Mutating an antibody Fv against Cas2

The target was the CRISPR-associated endoribonuclease Cas2 from Paenibacillaceae.

Target sequence: MPGRRYYLVCYDIMEPRRWRQCYKLLHGYGERIQYSIFKCRLTEKQLAELRWKLVKVLNRDEDRLLITPIHPDDLSRIFLLNMPDITEDSQDSFVLV

Starting Fv, numbered sequentially along each chain: VH: QVQLQESGPGLVKPSETLSLTCSISGVSDGLPFWSWIRQSPGKGLEWIGYILRNGHANYNPSLKSRLTISVDTSKNQFSLKITSVTAADTAVYYCASEEMVGGTRLVYWGQGTPVTVSS VL: EIVLTQSPATLSVSPGGRASLSCRASQSVDDDFSWYQQKPGQAPRLVIYGASSRATDISPRFSGSRSGTDFNLTISRMQSGDFAVYFCQQDYSYPYTFGQGTKLEIK

Modelled complex:
């Protein structure tokens, strides 16, 4: 999969309508791994599109958004306690680009 | 499964404070908004307000001056206080919450608790 | 405050029939609009959200639609469990508001 990276998208939304809109957007791009955290596998273009759509929905004065890439070399270093496996299959190596 | 349960006195004297607690069980961390709604014969269903786990709250403007919603995240509980009650506050009080699972909206309601304001 | 006006107040339908319930919003609420079912002694139950999406475990016999500020709930092939009071709700803008209800009763 050329040009795709994993991202964590973390948010804190203070109003139910915006929260539902944000959730629907993120659900189309990735999967929820915890209350306010999505894991997304995106190209640079998809990331830019997602970020633009999220900024349109969010209230800049009271909502919070954090998006961070996960480097492929760091995926095997992730510690999980009572979490869904956020890596792909346990037998699959991460794709080196 | 998520379950919500209201508790508190069913009878409150005029001018006193109505105080209710909602206990949430079976919950994951997926319930960001915790709400109070009431239902009366005169006004039907009336949204009271909501609170988030971080304490951010929004209230119905018609009640805001008398209203406090609080959260105790360590107990998975949130509470409602309405001061200076009158007969107009007589209603069945519901707590509610919502979550999104796989793009589907789920809404949870407690069974409701009747509160009568009477001497 | 956004007023939701439901009509009719009472609707009589024979079992197996079709019911159509209306709710008009006093201003635009986009698709931030829901239908609830309430039976005596019970809390409201979500039937439709987002104007037209069915809630979990709701039969395909239930269908919601929007035309501008006019919203409709349609129930086909009415079953005994469908006779209840139905409320519309908007959560577009504070205060969130409900309609006064439509009682759907057996003819």
């Amino acid at each position: 999969m050329p040009g795709r990276r994993y991202y964590l998208v973390c948010y804190d939304i203070m109003e139910p309508r915006r929260w539902r809109q944000c959730y629907k957007l993120l659900h189309g791009y990735g999967e929820r791994i915890q209350y306010s955290i999505f894991k997304c596998r995106l190209t640079e273009k998809q990331l830019a599109e997602l970020r633009w759509k999220l900024v349109k929905v969010l209230n800049r004065d009271e909502d919070r958004l954090l998006i961070t890439p996960i480097h492929p070399d760091d995926l095997s270093r992730i510690f999980l306690l009572n979490m869904p496996d956020i890596t792909e299959d346990s037998q699959d190596s991460f794709v080196l680009v | 499964q998520v379950q919500l349960q209201e508790s508190g006195p069913g009878l409150v004297k005029p001018s006193e404070t109505l105080s209710l607690t909602c206990s949430i069980s079976g919950v994951s961390d997926g319930l960001p908004f915790w709400s109070w709604i009431r239902q009366s014969p005169g006004k039907g269903l009336e949204w009271i307000g909501y609170i988030l786990r971080n304490g951010h709250a929004n209230y119905n403007p018609s009640l805001k001056s008398r209203l406090t919603i609080s959260v105790d995240t360590s107990k998975n509980q949130f509470s409602l206080k309405i001061t200076s009650v009158t007969a107009a506050d007589t209603a069945v009080y519901y707590c509610a919450s919502e979550e999104m699972v796989g793009g589907t909206r789920l809404v949870y309601w407690g069974q409701g608790t009747p509160v009568t304001v009477s001497s | 405050e956004i007023v939701l006006t439901q009509s009719p107040a009472t609707l009589s339908v024979s079992p197996g029939g079709r019911a159509s319930l209306s709710c008009r919003a006093s201003q635009s609420v986009d698709d931030d609009f829901s239908w609830y079912q309430q039976k005596p002694g019970q809390a409201p139950r979500l039937v439709i959200y987002g104007a037209s999406s069915r809630a979990t475990d709701i039969s395909p016999r239930f269908s919601g639609s929007r035309s501008g500020t006019d919203f409709n709930l349609t129930i086909s092939r009415m079953q005994s469990g469908d006779f209840a009071v139905y409320f519309c709700q908007q959560d577009y803008s504070y205060p969130y508001t409900f309609g006064q209800g439509t009682k759907l009763e057996i003819k």

All structures and binding effects described here were predicted by computation, not measured in a laboratory.

1. The first mutant was VH G30W+M100L+G102Q with VL Y92E. G30 had grazed target R32 and Y35, M100 lay against W19, Y23 and K24, G102 made a backbone hydrogen bond to Y23, and Y92 rested on R17. Computed binding fell sharply, so the starting design stayed the incumbent. E92 paired with target R17, but VL D30 stopped doing so, and Q102 lost the Y23 bond. Those losses may have outweighed the added packing of W30.

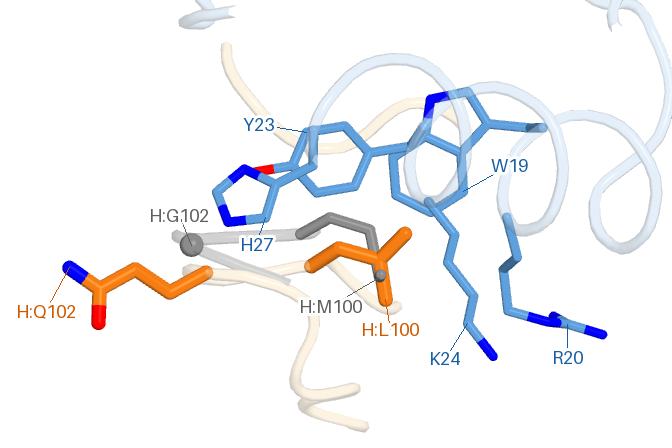
VH M100L+G102Q near target W19, R20, Y23, K24 and H27, with old side chains gray, new ones orange and target residues blue. Only one of the repeated predictions is pictured each time, with dashes for its possible hydrogen bonds; the text follows the consensus of the predictions, so the two can differ.

2. Next came VH D29E with VL Y94F. D29 only brushed target Q34 and Y35, and Y94 had no lasting contact. Predicted affinity was essentially unchanged, and the incumbent stood. The replacements were just as detached, as one might expect of conservative changes at the periphery.

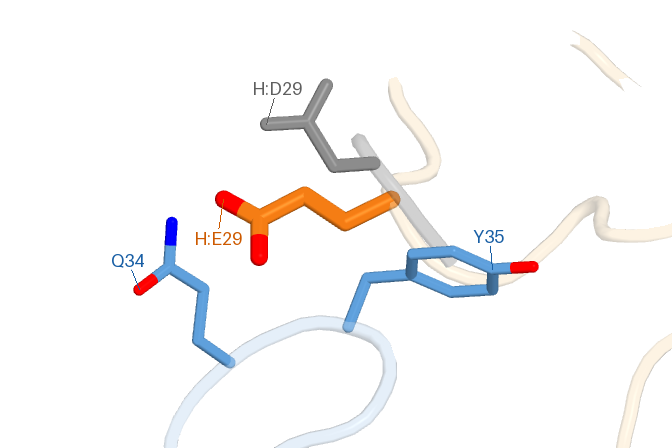
VH D29E beside target Q34 and Y35.

3. VH F33G+V101L+G102Q was combined with VL Y96D. In CDR-H1, F33 covered target M14, E15, P16 and W19. V101 grazed Y23, G102 bonded to it, and Y96 hydrogen-bonded to E15. Predicted affinity was far lower, and the mutant was dropped. No reliable complex emerged; removing a central ring and putting an acid near target E15 were both plausible causes.

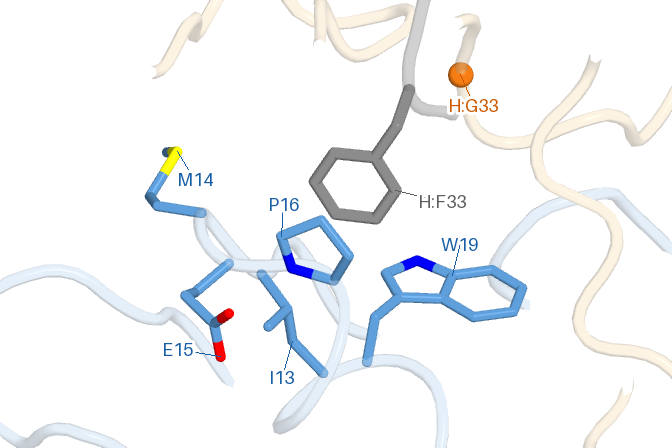
VH F33G with target residues I13 to P16 and W19.

4. VH R105E and VL D91Q both concerned target R20. R105, in CDR-H3, pressed its positive charge close to that arginine, while D91, in CDR-L3, formed a salt bridge with it. Computed binding went up, making this the incumbent. E105 hardly reached R20, Q91 packed against it and made a backbone hydrogen bond, and VL D32 picked up a salt bridge to it. Relief of charge repulsion was the likely benefit, though neither mutation was tested alone.

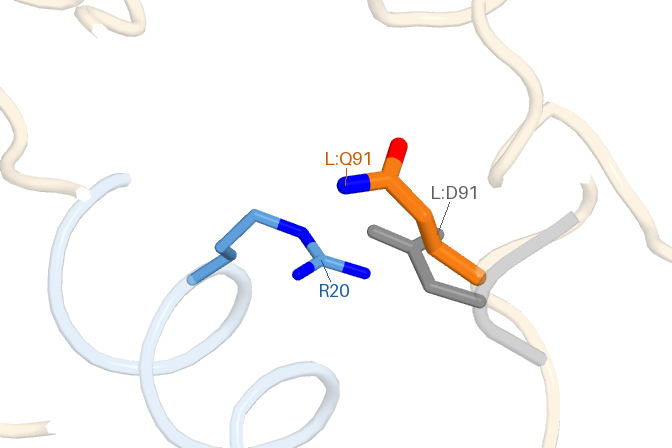
VL D91Q next to target R20.

5. This mutant carried VH F33V+Y50A+G102R and VL Y92M. Beside the F33 patch, Y50 of CDR-H2 bonded to the target's M14 backbone and lay on P16; G102 held Y23, and Y92 touched R17. Predicted affinity came out lower, leaving the incumbent in place. R102 and M92 preserved their predecessors' contacts, but V33 lost target M14 and E15, and A50 lost its hydrogen bond. Shrinking both aromatics probably left this loop poorly covered.

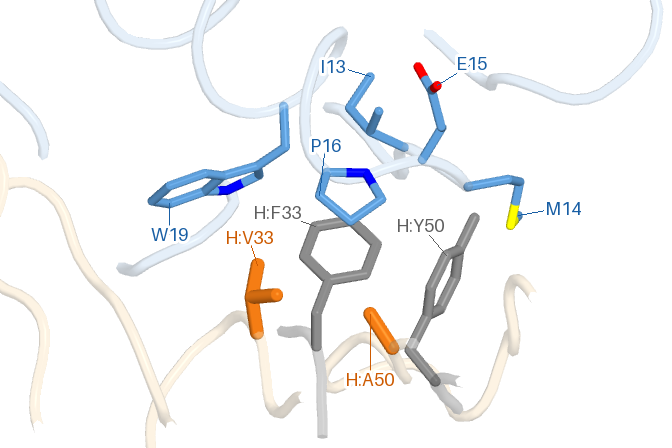
VH F33V+Y50A against target I13 to P16 and W19.

6. In VH N54V+N58L+M100H+G102L, N54 had hydrogen-bonded to target D12, N58 had skimmed M14, M100 had covered W19, Y23 and K24, and G102 had bonded to Y23. Computed binding dropped steeply, and nothing was kept. The mutant could not be placed with confidence, so the cause was unclear, although valine could not have reproduced asparagine's side-chain hydrogen bonding.

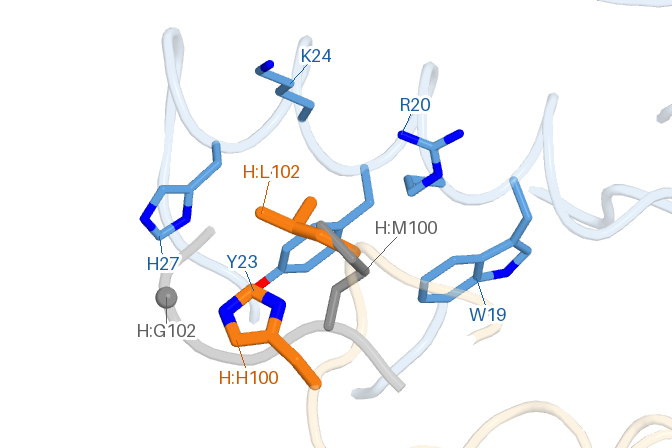
VH M100H+G102L near target W19, R20, Y23, K24 and H27.

7. VH D29P+P32A+F33N came with VL D30M. VH D29 was marginal, but P32 leaned on target W19 and Y35, F33 covered its usual patch, and VL D30 paired with R17. The incumbent survived, as predicted affinity was much lower. No dependable pose was found. Relocating a proline may have reshaped CDR-H1, just as a ring and a salt bridge were removed.

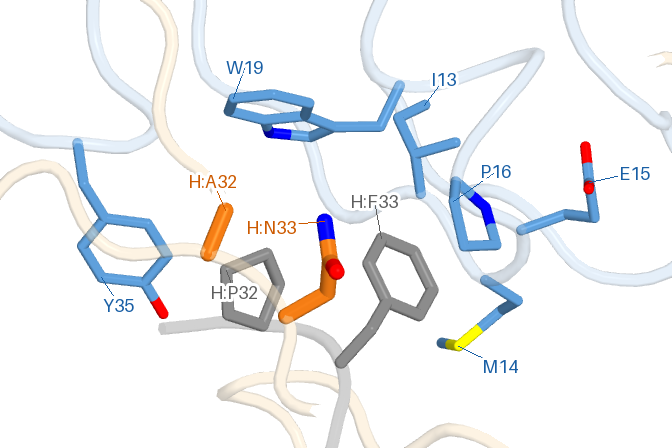
VH P32A+F33N with target I13 to P16, W19 and Y35.

8. VH G30L+F33L+E99T+G102L again replaced the F33 ring and the glycine bonded to target Y23; G30 and E99 had only grazed Y35 and W19, respectively. Computed binding went far down, and the mutant was discarded. Without a trustworthy structure, one could only suspect that leucine lacked the ring's flat surface, or that the loops needed glycine's flexibility.

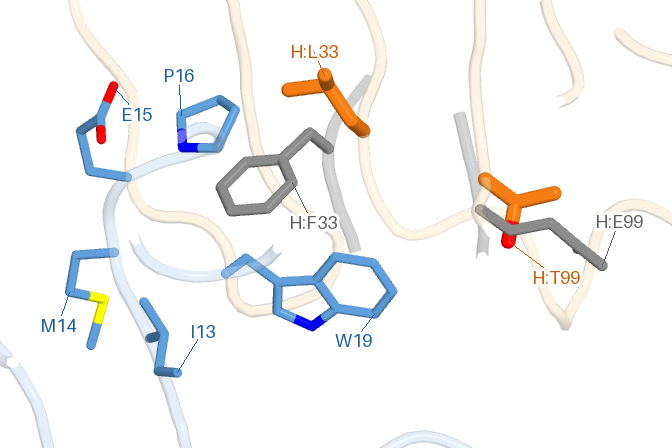
VH F33L+E99T near target I13 to P16 and W19.

9. VH L31K was paired with VL Q91D. L31 had no persistent target contact, while Q91 sat against R20. Predicted affinity held about level, and the incumbent remained. K31 formed a salt bridge with target D12, bonded to the I13 backbone and packed on W19 and Y35, while D91 regained its R20 salt bridge. However, VH P32 and F33 lost W19, and VH N54 lost its D12 bond, so the gains seemed to be largely an exchange.

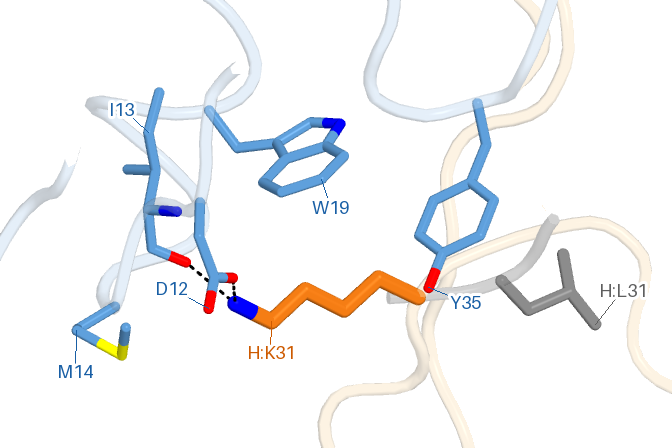
VH L31K among target D12, I13, M14, W19 and Y35.

10. The same pair returned in VH L31K+E98L+G103P with VL Q91D. In CDR-H3, E98 had lain on target W19 and paired with R20, while G103 skimmed Y23 and H27. Computed binding rose, and all four mutations entered the incumbent. L98 packed on target P16, P103 packed on Y23, and VH E105 took up a salt bridge with R20. Since the pair alone had been neutral, the gain probably came from one or both CDR-H3 mutations, which put nonpolar surface against target rings.

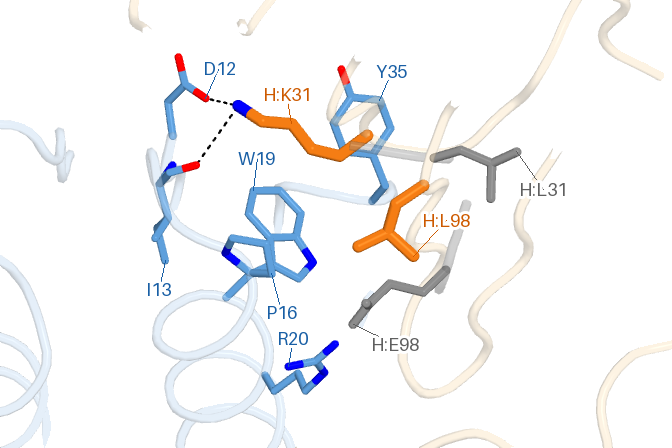
VH L31K+E98L with target D12, I13, P16, W19, R20 and Y35.

11. VH G30M+K31W+Y50R+N58F changed K31, the partner of target D12, and Y50, which held M14 and P16. G30 and N58 had made only glancing contacts. Predicted affinity was much lower, so the incumbent was retained. M30 reached target Y35, F58 reached E62, and R50 paired with E15 but left P16. W31 could not form the D12 salt bridge, and VL D32 lost its bridge to R17. The new contacts apparently did not compensate.

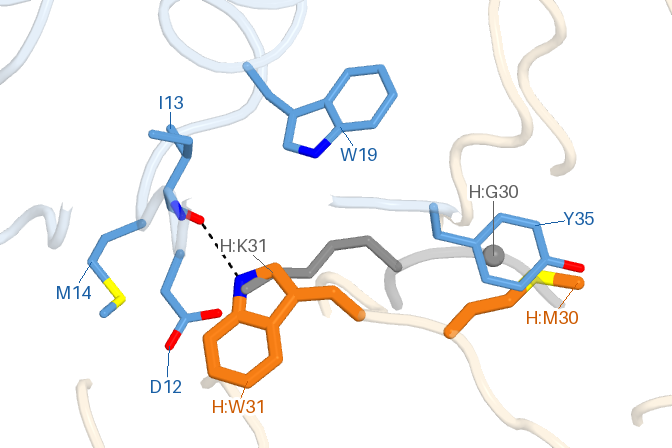
VH G30M+K31W beside target D12, I13, M14, W19 and Y35.

12. Then came VH W34R+H56F+M100L+V101N. W34 made no stable target contact, H56 touched M14 and hydrogen-bonded to E62, M100 now lay on W19 and R20, and V101 grazed R32. Predicted affinity was higher, and this became the incumbent. F56 packed on target M14 and E62 without the hydrogen bond, L100 settled on P16 and W19, and N101 made a backbone hydrogen bond to R32; R34 stayed out of contact. Better nonpolar fit and the R32 bond may have helped, but none was isolated, and M100L had also appeared in the unsuccessful first mutant.

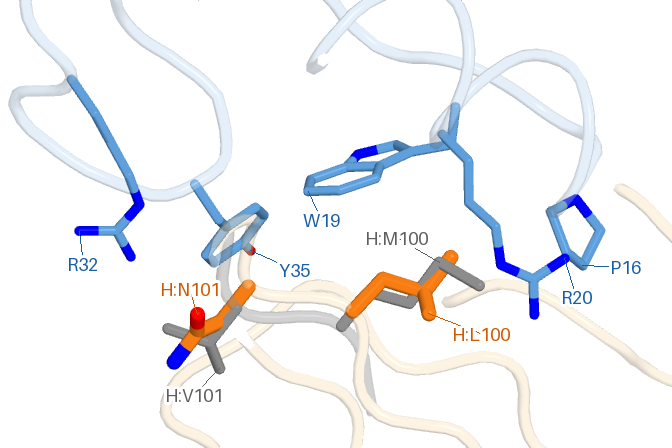
VH M100L+V101N near target P16, W19, R20, R32 and Y35.

13. VH K31L+L100M+N101I+L106I altered the residues holding target D12, the P16 and W19 patch, and R32, along with the noncontacting L106. Down went computed binding, and the mutant was set aside. M100 kept the packing and added target R20, but L31 and I101 barely reached D12 and R32. The missing polar interactions were the likeliest explanation.

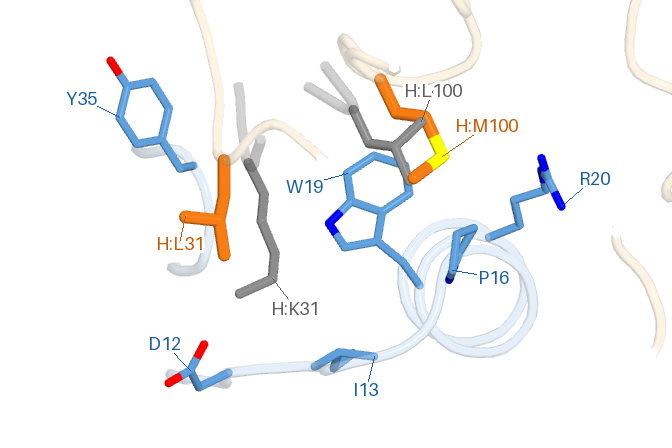
VH K31L+L100M with target D12, I13, P16, W19, R20 and Y35.

14. In VH D29V+F33H+L100M+N101M, D29 had been peripheral, F33 had covered target M14 to P16, L100 had touched P16 and W19, and N101 had bonded to R32. Predicted affinity was far below the incumbent's, and the mutant was rejected. No credible pose was available to explain why, though histidine may have been too polar for the F33 site.

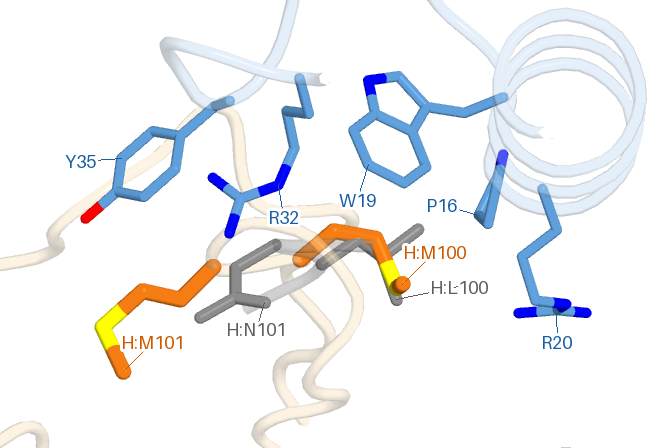
VH L100M+N101M near target P16, W19, R20, R32 and Y35.

15. VH F33W+Y50W+N54V+L100R replaced F33, Y50 and L100, all of which packed on target P16, and N54, by now only loosely near D12, M14 and R64. Computed binding fell a long way, and the incumbent held. W33 made extensive contacts, but W50 lost the bond to the target's M14 backbone, and V54 was disengaged. R100 bonded to the P16 backbone yet brought positive charge near target R20, probably recreating the repulsion seen with VH R105.

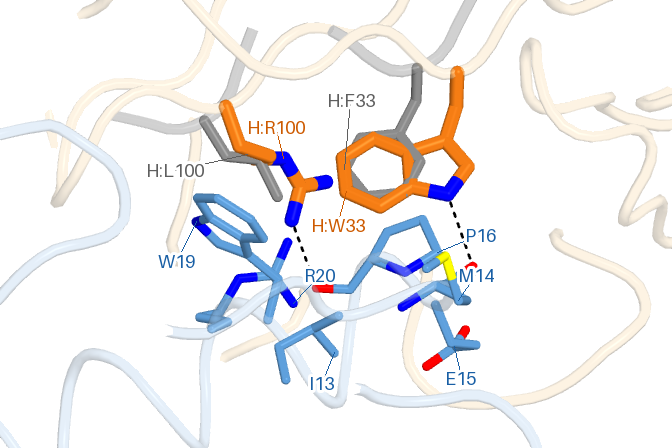
VH F33W+L100R against target I13 to P16, W19 and R20.

The best design was mutant 12, with a confidently modelled interface and much higher predicted affinity than the start. It carried VH L31K+W34R+H56F+E98L+M100L+V101N+G103P+R105E, while VL had returned to its original sequence.

Final Fv: VH: QVQLQESGPGLVKPSETLSLTCSISGVSDGKPFRSWIRQSPGKGLEWIGYILRNGFANYNPSLKSRLTISVDTSKNQFSLKITSVTAADTAVYYCASLELNGPTELVYWGQGTPVTVSS VL: EIVLTQSPATLSVSPGGRASLSCRASQSVDDDFSWYQQKPGQAPRLVIYGASSRATDISPRFSGSRSGTDFNLTISRMQSGDFAVYFCQQDYSYPYTFGQGTKLEIK

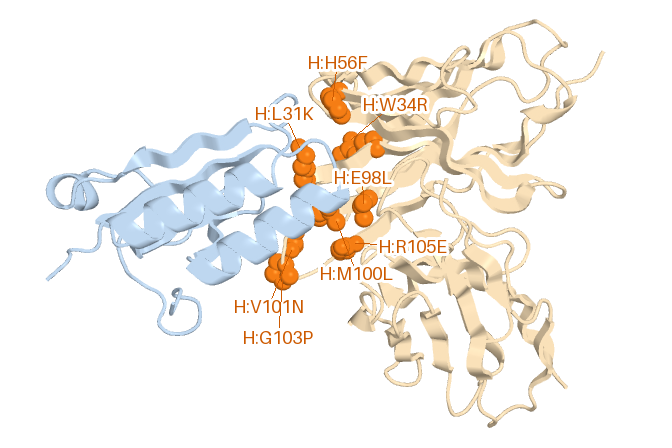
The final complex, with the target pale blue, the Fv pale orange and side chains that differ from the start as orange spheres.

What did Cas2 want from a binder? The predictions favored aromatic and aliphatic cover over target M14, P16 and W19, supplied by VH F33, Y50, L52, F56, L98 and L100, with Y50 also bonding to the M14 backbone. Around that core, they favored VH K31 at target D12, VH N101 at R32 and VH P103 on Y23. Target R20 suited acidic partners, namely VH E105 and VL D32 and D91, while VL Y92 packed on R17.

The predictions argued against positive charge near target R20 and against replacing VH F33, Y50 or G102. Every mutant that changed one of those positions had lower computed binding, although each also carried other mutations.